# Fitting a helical minibinder to a toxin's strand surface

An exposed stretch of β-strands poses a mixed chemical problem: a binder must cover nonpolar side chains while finding partners for polar groups that would otherwise bond with water. Here that surface belongs to a polymorphic toxin type 47 domain-containing protein from Acinetobacter. All structures and outcomes below are computed predictions, with no experimental measurement behind them.

Target, possibly one domain of the protein: MSAITGVKAKQISGNASKNEITQNGYSFKKGIDLDLRGKNYSNKDALNIAFEKTGVPKNEFTVTKWAVDQNGKSFPAEYRVLSGSNRGAEVSVDLGHTSNGTPGAPHVGWQTPGKKNTVGHIFLDNVNVNRSKSKD

Starting 92-residue minibinder: SLEDLLERGFFYVSMAVYNALVLKGDKKKALKLAKEKTIEFVKKKGMSKKEIKKLVKYMKKKMKSDFGEDFSEEDLKELNKALDEAEKELLQ

Backbone model:
């Protein structure tokens, strides 16, 4: 039994990864978005960063959507602040989109509360689940 | 189907438990919710004694398999106890 340890080291980072983020016309938001692809960050690491980026204590959030991976394992896919002064803050897990103006790469998304919110993305090599496939 | 019913019960109970335990850090509330939400779901769906036993067994297995990284082994043992208490009350 042998591990294939060199496969990820052969991956061309940077240019190919950039194209996946921008392939639908999305512009990377310098200072707001964070590209963690090729750096072996977990979904949990990205979620922790996303909560910090919202500026809202994690304990104000509620999991509002779950999704199930290919093996039937459940993961939170969307967290929202449902009440109080920070209502509308959100953290989410998305595989990336095909719509015009949306990022095409897997990411954890975050947004601050209120109408004049900031929306950001933390890009990853992969995510465990996709919010659009959520179960109630 | 029975599988669908058990899965719906798991999500109903585990969403409440996860929110209380992982997000709020409130173990006492999480344990209370594990019992209360199980009883509520069973009564709302009119589940038979056989189905109640299957639900509790299913939820114990799924909480460990799905949330073992989020719940400590101690927390899982206490949650299992709360689910057993719910089962015992429902089967009286």
């Amino acid at each position: 039994m042998s591990a294939i340890t060199g496969v990820k080291a052969k991956q061309i980072s940077g240019n190919a990864s950039k194209n996946e983020i921008t392939q639908n016309g999305y512009s990377f938001k310098k200072g707001i978005d964070l590209d963690l692809r090729g750096k072996n960050y977990s979904n949990k690491d990205a979620l922790n960063i996303a909560f910090e980026k919202t500026g809202v204590p994690k304990n104000e959030f509620t999991v509002t959507k779950w999704a199930v991976d290919q093996n039937g394992k459940s993961f939170p896919a969307e967290y929202r602040v449902l009440s109080g002064s920070n209502r509308g803050a959100e953290v989410s897990v998305d595989l990336g989109h095909t719509s015009n103006g949306t990022p095409g790469a897997p990411h954890v998304g975050w947004q601050t509360p209120g109408k004049k919110n900031t929306v950001g993305h933390i890009f990853l090599d992969n995510v465990n689940v996709n919010r659009s496939k959520s179960k109630d | 189907s029975l599988e669908d019913l058990l899965e719906r019960g798991f999500f109903y109970v585990s969403m409440a438990v996860y929110n209380a335990l992982v997000l709020k850090g409130d173990k006492k509330k999480a344990l209370k919710l594990a019992k209360e939400k199980t009883i509520e779901f069973v009564k709302k769906k009119g589940m038979s004694k056989k189905e109640i036993k299957k639900l509790v067994k299913y939820m114990k297995k799924k909480m460990k398999s799905d949330f073992g990284e989020d719940f400590s082994e101690e927390d899982l043992k206490e949650l299992n106890k709360a689910l057993d208490e719910a089962e015992k009350e429902l089967l009286q």

Each trial alters the parent sequence, meaning the best design up to that point.

## Helix 3 and the target's Gly72 to Ser74 segment

What happens when the binder undergoes the replacement Asp66 to Ser? The variant is far inferior by the score and is dropped. Asp66 rests against target Lys73 and Ser74, hydrogen bonding to the latter's backbone and side chain. Serine is shorter and uncharged, so it may fail to sustain those bonds, but no reliable pose is available to check.

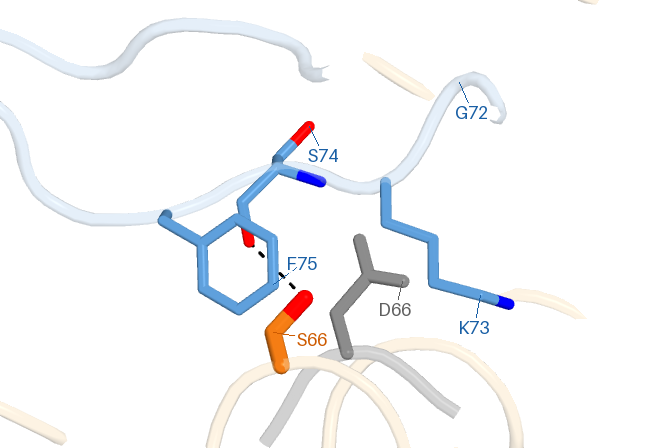
Binder Asp66 (gray) to Ser (orange), with target Gly72, Lys73, Ser74 and Phe75 in blue. Each close-up shows one of several predicted models, with close polar atoms joined by dashes; some don't hold up in repeat predictions, and the text doesn't count them.

How does binder Lys62 to Asn fare? By the score it is inferior, so the parent sequence stays. Lys62 hydrogen bonds to the backbone of target Gly72. Asparagine can also donate hydrogen bonds but probably lacks the reach, although the variant's placement is too uncertain to confirm this.

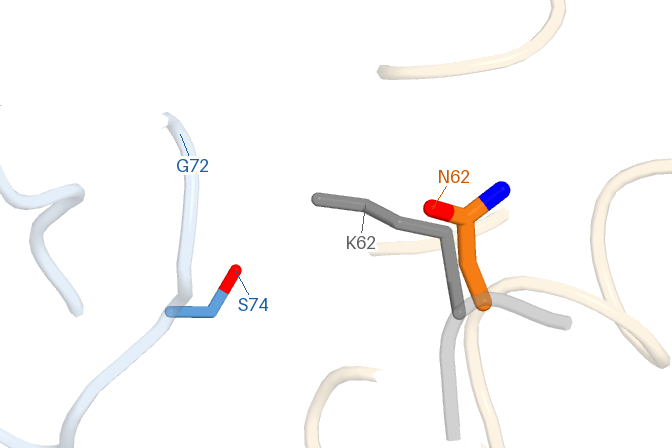
Binder Lys62 to Asn, with target Gly72 and Ser74.

What follows from binder Asp66 to Ala? This replacement is far inferior by the score and is discarded. Again no dependable pose emerges. A methyl group cannot reproduce aspartate's bonds to target Ser74, and the serine result suggests that a small polar group is not enough either.

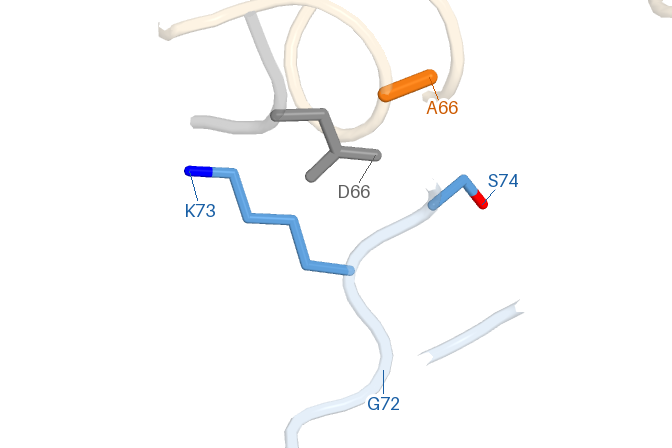
Binder Asp66 to Ala, with target Gly72, Lys73 and Ser74.

And binder Lys62 to Tyr? It is far inferior by the score, leaving the starting design in place. The complex cannot be modelled with confidence. Plausibly, neither a rigid ring nor a short amide can follow lysine's flexible path to the backbone of target Gly72.

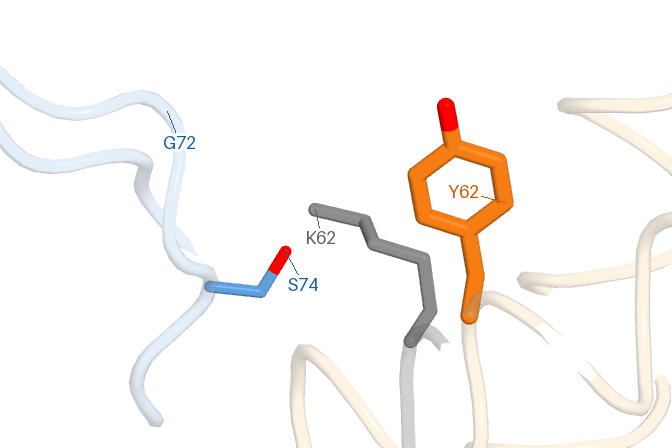
Binder Lys62 to Tyr, with target Gly72 and Ser74.

## Around the target's Trp66 and Val68

What does binder Met15 to His do in helix 1? The result is superior by the score and becomes the parent sequence. Methionine simply lies against target Trp66, whereas histidine keeps that contact and hydrogen bonds to target Trp66 and Ser74. A polar ring seems to suit this partly polar patch. Binder Phe67 also gains contact with Ser74, while binder Asp66 loses its bond to that side chain.

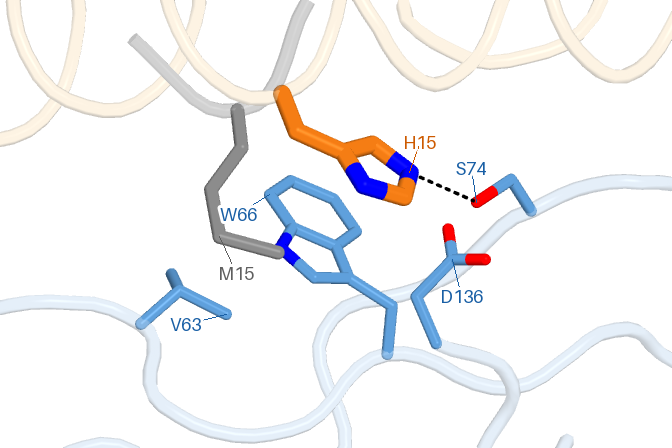
Binder Met15 to His, with target Val63, Trp66, Ser74 and Asp136.

How does binder His15 to Gln compare? By the score it is far inferior, and histidine stays. Glutamine still touches target Trp66, but bonds to the backbone of target Val63 in place of Trp66 and Ser74. Binder Asp66 regains its Ser74 bond, and binder Phe67 loses its Ser74 contact. Which partners position 15 reaches apparently matters more than polarity alone.

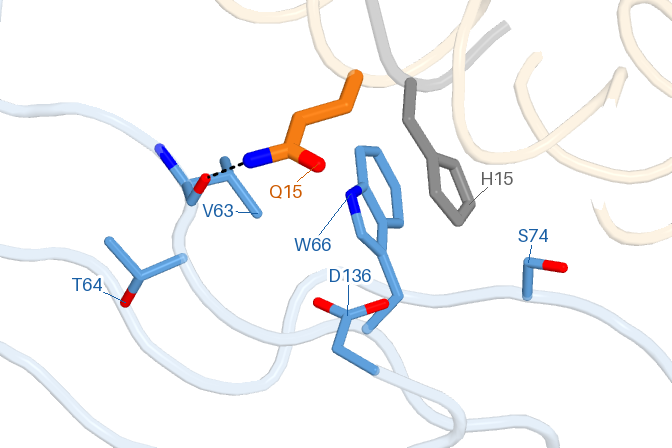
Binder His15 to Gln, with target Val63, Thr64, Trp66, Ser74 and Asp136.

What is the effect of binder Phe11 to Tyr? The designs are about level by the score, so phenylalanine remains. In the parent sequence it sits against target Val68, while tyrosine only grazes Val68 and Ser74. That so little changes suggests that close ring packing here contributes little.

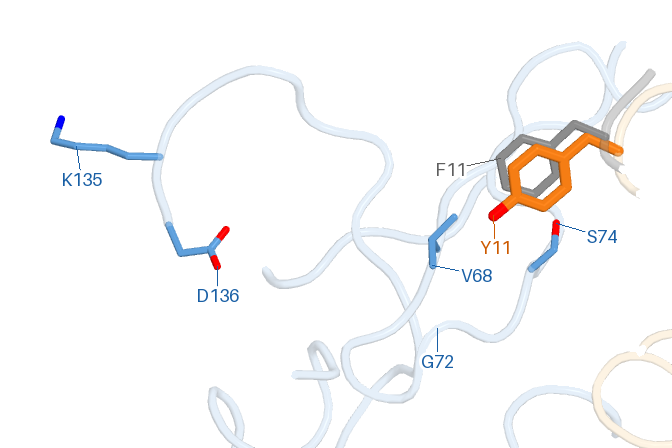
Binder Phe11 to Tyr, with target Val68, Gly72, Ser74, Lys135 and Asp136.

What if binder Phe11 to Gly accompanies Phe67 to Val? The pair is inferior by the score and is not kept. Position 11 loses target Val68, position 67 loses target Trp66 and Ser74, and neither finds a lasting substitute. Binder His15 also loses its Ser74 bond, though binder Asp70 gains a salt bridge with target Lys44. Lost packing or glycine's tendency to loosen helices could be responsible, and the replacements cannot be judged separately.

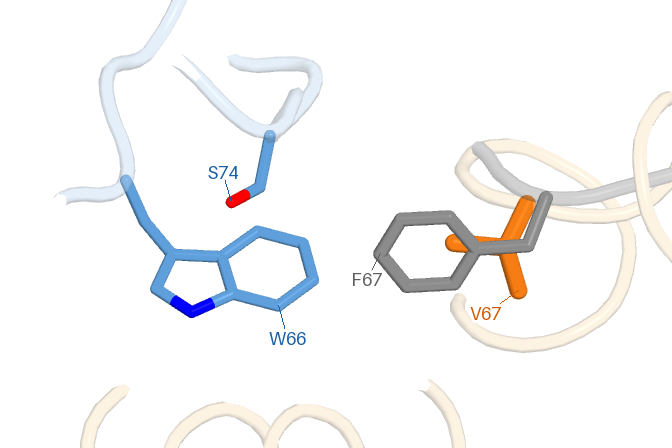
Binder Phe67 to Val, with target Trp66 and Ser74.

Where does binder Phe10 to Gln leave the design? It is inferior by the score, so Phe10 is retained. Neither residue consistently touches the target, although binder Phe67 loses contact with target Ser74. Direct contacts do not explain the result; the ring may help support the binder's own fold.

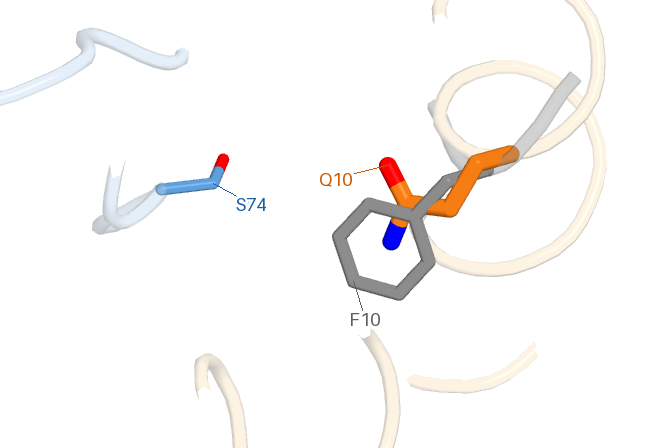
Binder Phe10 to Gln, with target Ser74.

## Helix 1 against the target's Val63 and Tyr79

What comes of binder Asn19 to Glu together with Glu73 to Asp? The combination is superior by the score, and both replacements enter the parent sequence. Glu19 keeps asparagine's contact with target Val63 but gives up the backbone hydrogen bond. Binder position 73, in helix 4, has no stable target contact before or after.

Elsewhere, binder Tyr18 gains a hydrogen bond to target Tyr79, and binder Phe11 meets target Ser74. Binder His15 loses its bond to target Trp66, and binder Phe67 leaves Ser74. A subtle resettling of helix 1 may explain the gain, but neither replacement can be credited alone.

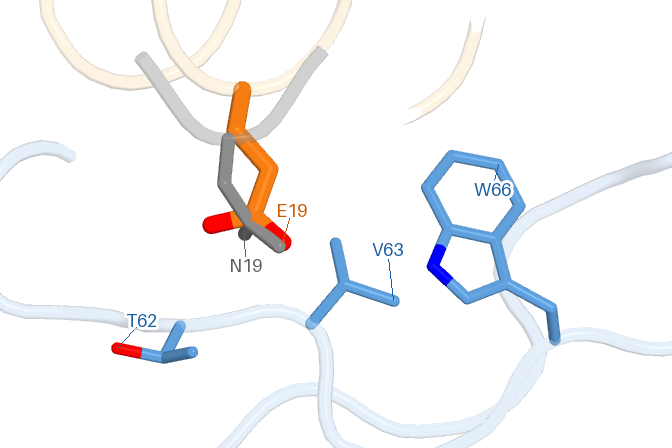
Binder Asn19 to Glu, with target Thr62, Val63 and Trp66.

How does the design respond to binder Tyr18 to Val? The variant is far inferior by the score and is set aside. Tyrosine spans target Val63, Trp66 and Pro76 and bonds to Tyr79, whereas valine reaches only Trp66. Binder Lys62 and Phe67 also lose their contacts with target Gly72 and Trp66, respectively, suggesting that the large ring helps seat both helices.

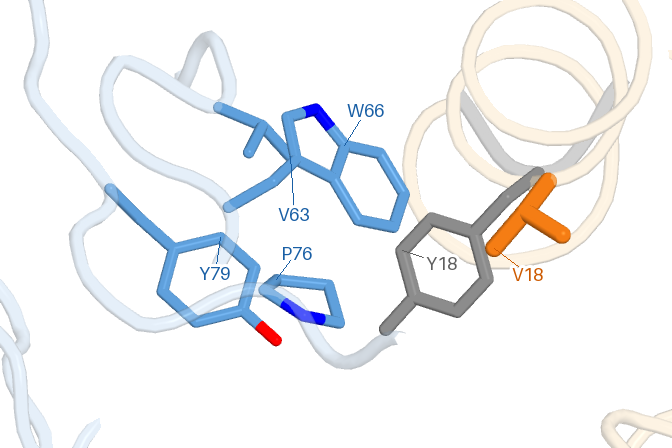
Binder Tyr18 to Val, with target Val63, Trp66, Pro76 and Tyr79.

What about binder Leu23 to Phe? By the score it is far inferior, so leucine stays. Leucine nestles against target Lys58, Thr62 and Tyr79, and phenylalanine trades Thr62 for target Phe51 and Phe61. Meanwhile, binder Tyr18 and Glu19 lose contact with target Val63, and Tyr18 loses its bond to Tyr79. The bulkier ring appears to find room at its neighbors' expense.

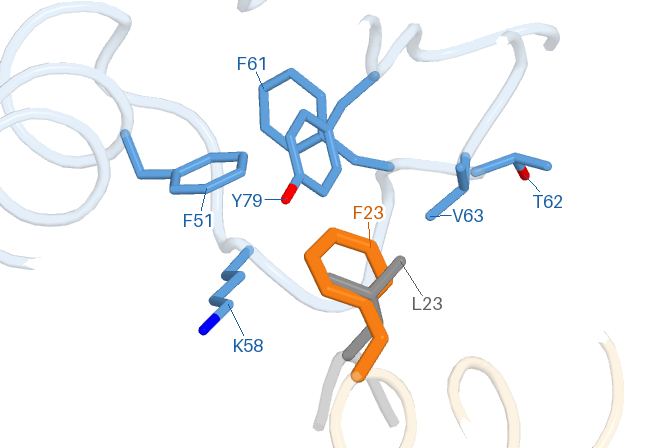
Binder Leu23 to Phe, with target Phe51, Lys58, Phe61, Thr62, Val63 and Tyr79.

What results from binder Glu19 to Leu with Lys24 to Met? This pair is inferior by the score, and neither is carried forward. Leu19 touches target Tyr79 instead of Val63. Met24 lies against target Lys58 and Asn59 but lacks lysine's bond to the Asn59 backbone.

The binder shifts, and its Tyr18 loses target Val63, Trp66 and Tyr79. New contacts from binder Glu7, Phe11 and His15 to target Lys135, Trp66 and Pro76, respectively, apparently fail to compensate. The greasier side chains may favor a different seating, though their individual roles are unresolved.

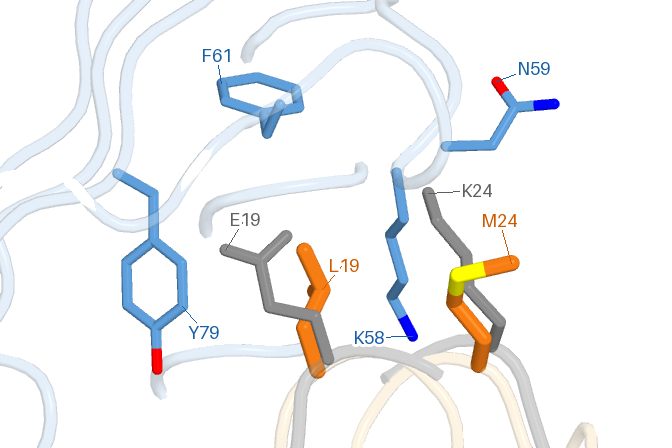
Binder Lys24 to Met and Glu19 to Leu, with the old binder laid onto the new pose and target Lys58, Asn59, Phe61 and Tyr79 drawn.

## The target's Trp66 and the outlying lysines

How does binder His15 to Asp turn out? It is far inferior by the score, and the parent sequence stands. Histidine here rests on target Trp66 and bonds to Ser74, while aspartate bonds to Trp66 without covering it. Binder Asp66 gains contacts with Ser74, but binder Glu19 loses target Val63. Taken with methionine and glutamine, this suggests that position 15 needs both packing and a hydrogen bond to Trp66 or Ser74.

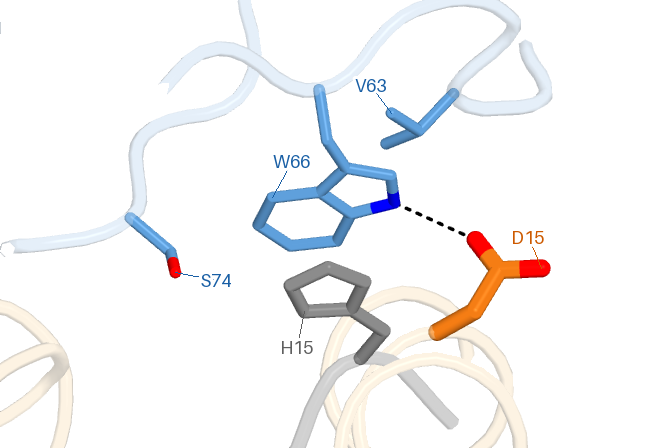
Binder His15 to Asp, with target Val63, Trp66 and Ser74.

What happens with binder Phe11 to Asp? The replacement is superior by the score and is kept. Packing against target Val68 and Ser74 gives way to a salt bridge with Lys135, in a target loop. Binder His15 switches its hydrogen bond from Ser74 to target Trp66, and binder Asp66 bonds to the Ser74 side chain again. Charge pairing probably offers more here than either aromatic ring does.

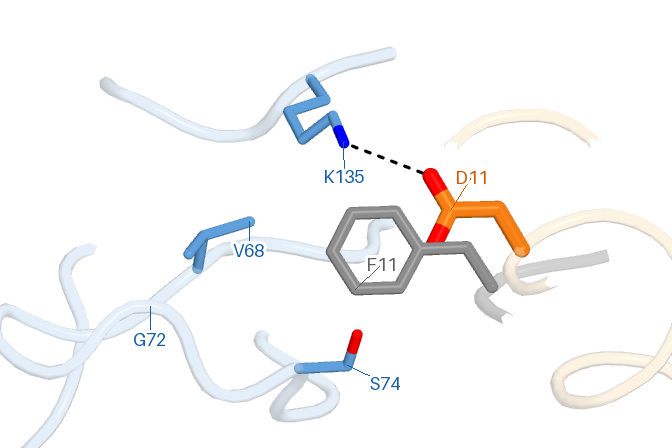
Binder Phe11 to Asp, with target Val68, Gly72, Ser74 and Lys135.

What does binder Asp70 to Ser do in helix 3? By the score it is inferior, so aspartate remains. In the parent sequence, Asp70 forms a salt bridge with Lys44, in a target helix, whereas serine makes no persistent contact. A new backbone hydrogen bond between binder Glu69 and Lys44 seems insufficient to replace the charge pair.

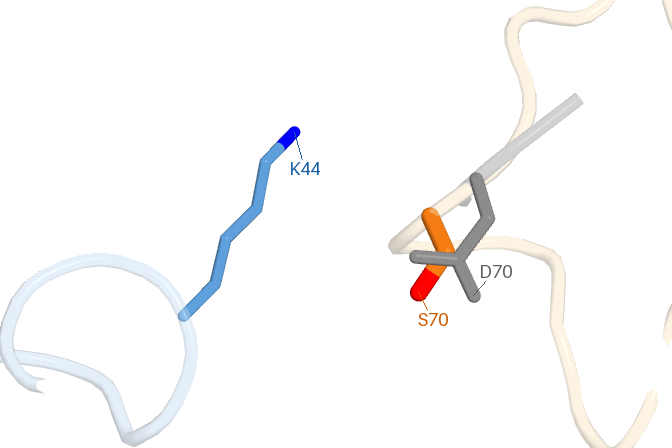
Binder Asp70 to Ser, with target Lys44.

## The whole interface

The best design carries Phe11 to Asp, Met15 to His, Asn19 to Glu and Glu73 to Asp. It is far superior to the start by the score, and its interface is predicted with confidence.

Its sequence: SLEDLLERGFDYVSHAVYEALVLKGDKKKALKLAKEKTIEFVKKKGMSKKEIKKLVKYMKKKMKSDFGEDFSDEDLKELNKALDEAEKELLQ

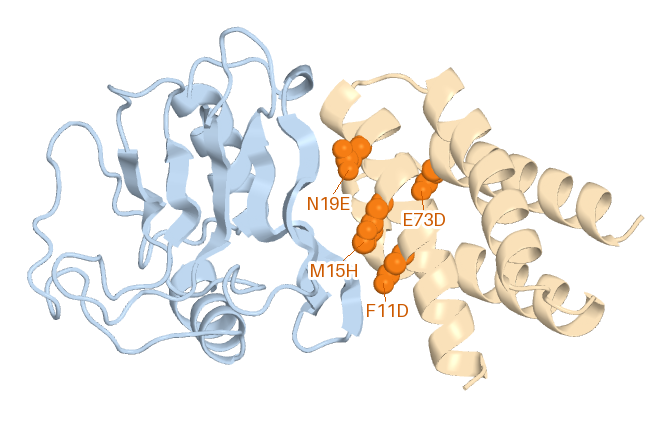
The final complex, with the target pale blue, the binder pale orange and side chains that differ from the start as orange spheres.

On binder helix 1, the predictions favor rings that both pack and hydrogen bond: His15 at target Trp66, and Tyr18 across target Val63, Trp66, Pro76 and Tyr79. They prefer moderately sized Leu23 against target Lys58, Thr62 and Tyr79. On binder helix 3, they favor long, flexible Lys62 at the target's Gly72 backbone and the Asp66 carboxylate at target Ser74. Acidic binder residues at 11 and 70 complement target Lys135 and Lys44. Binder Glu19, Lys24, Phe67 and Asp73 are supported only by paired replacements.

Within the binder, the predictions discourage shrinking Tyr18, enlarging Leu23, exchanging His15 for a ringless side chain, putting a short amide or rigid ring at 62, and neutralizing Asp66 or Asp70. They also favor keeping Phe10, despite its lack of steady contact with the target.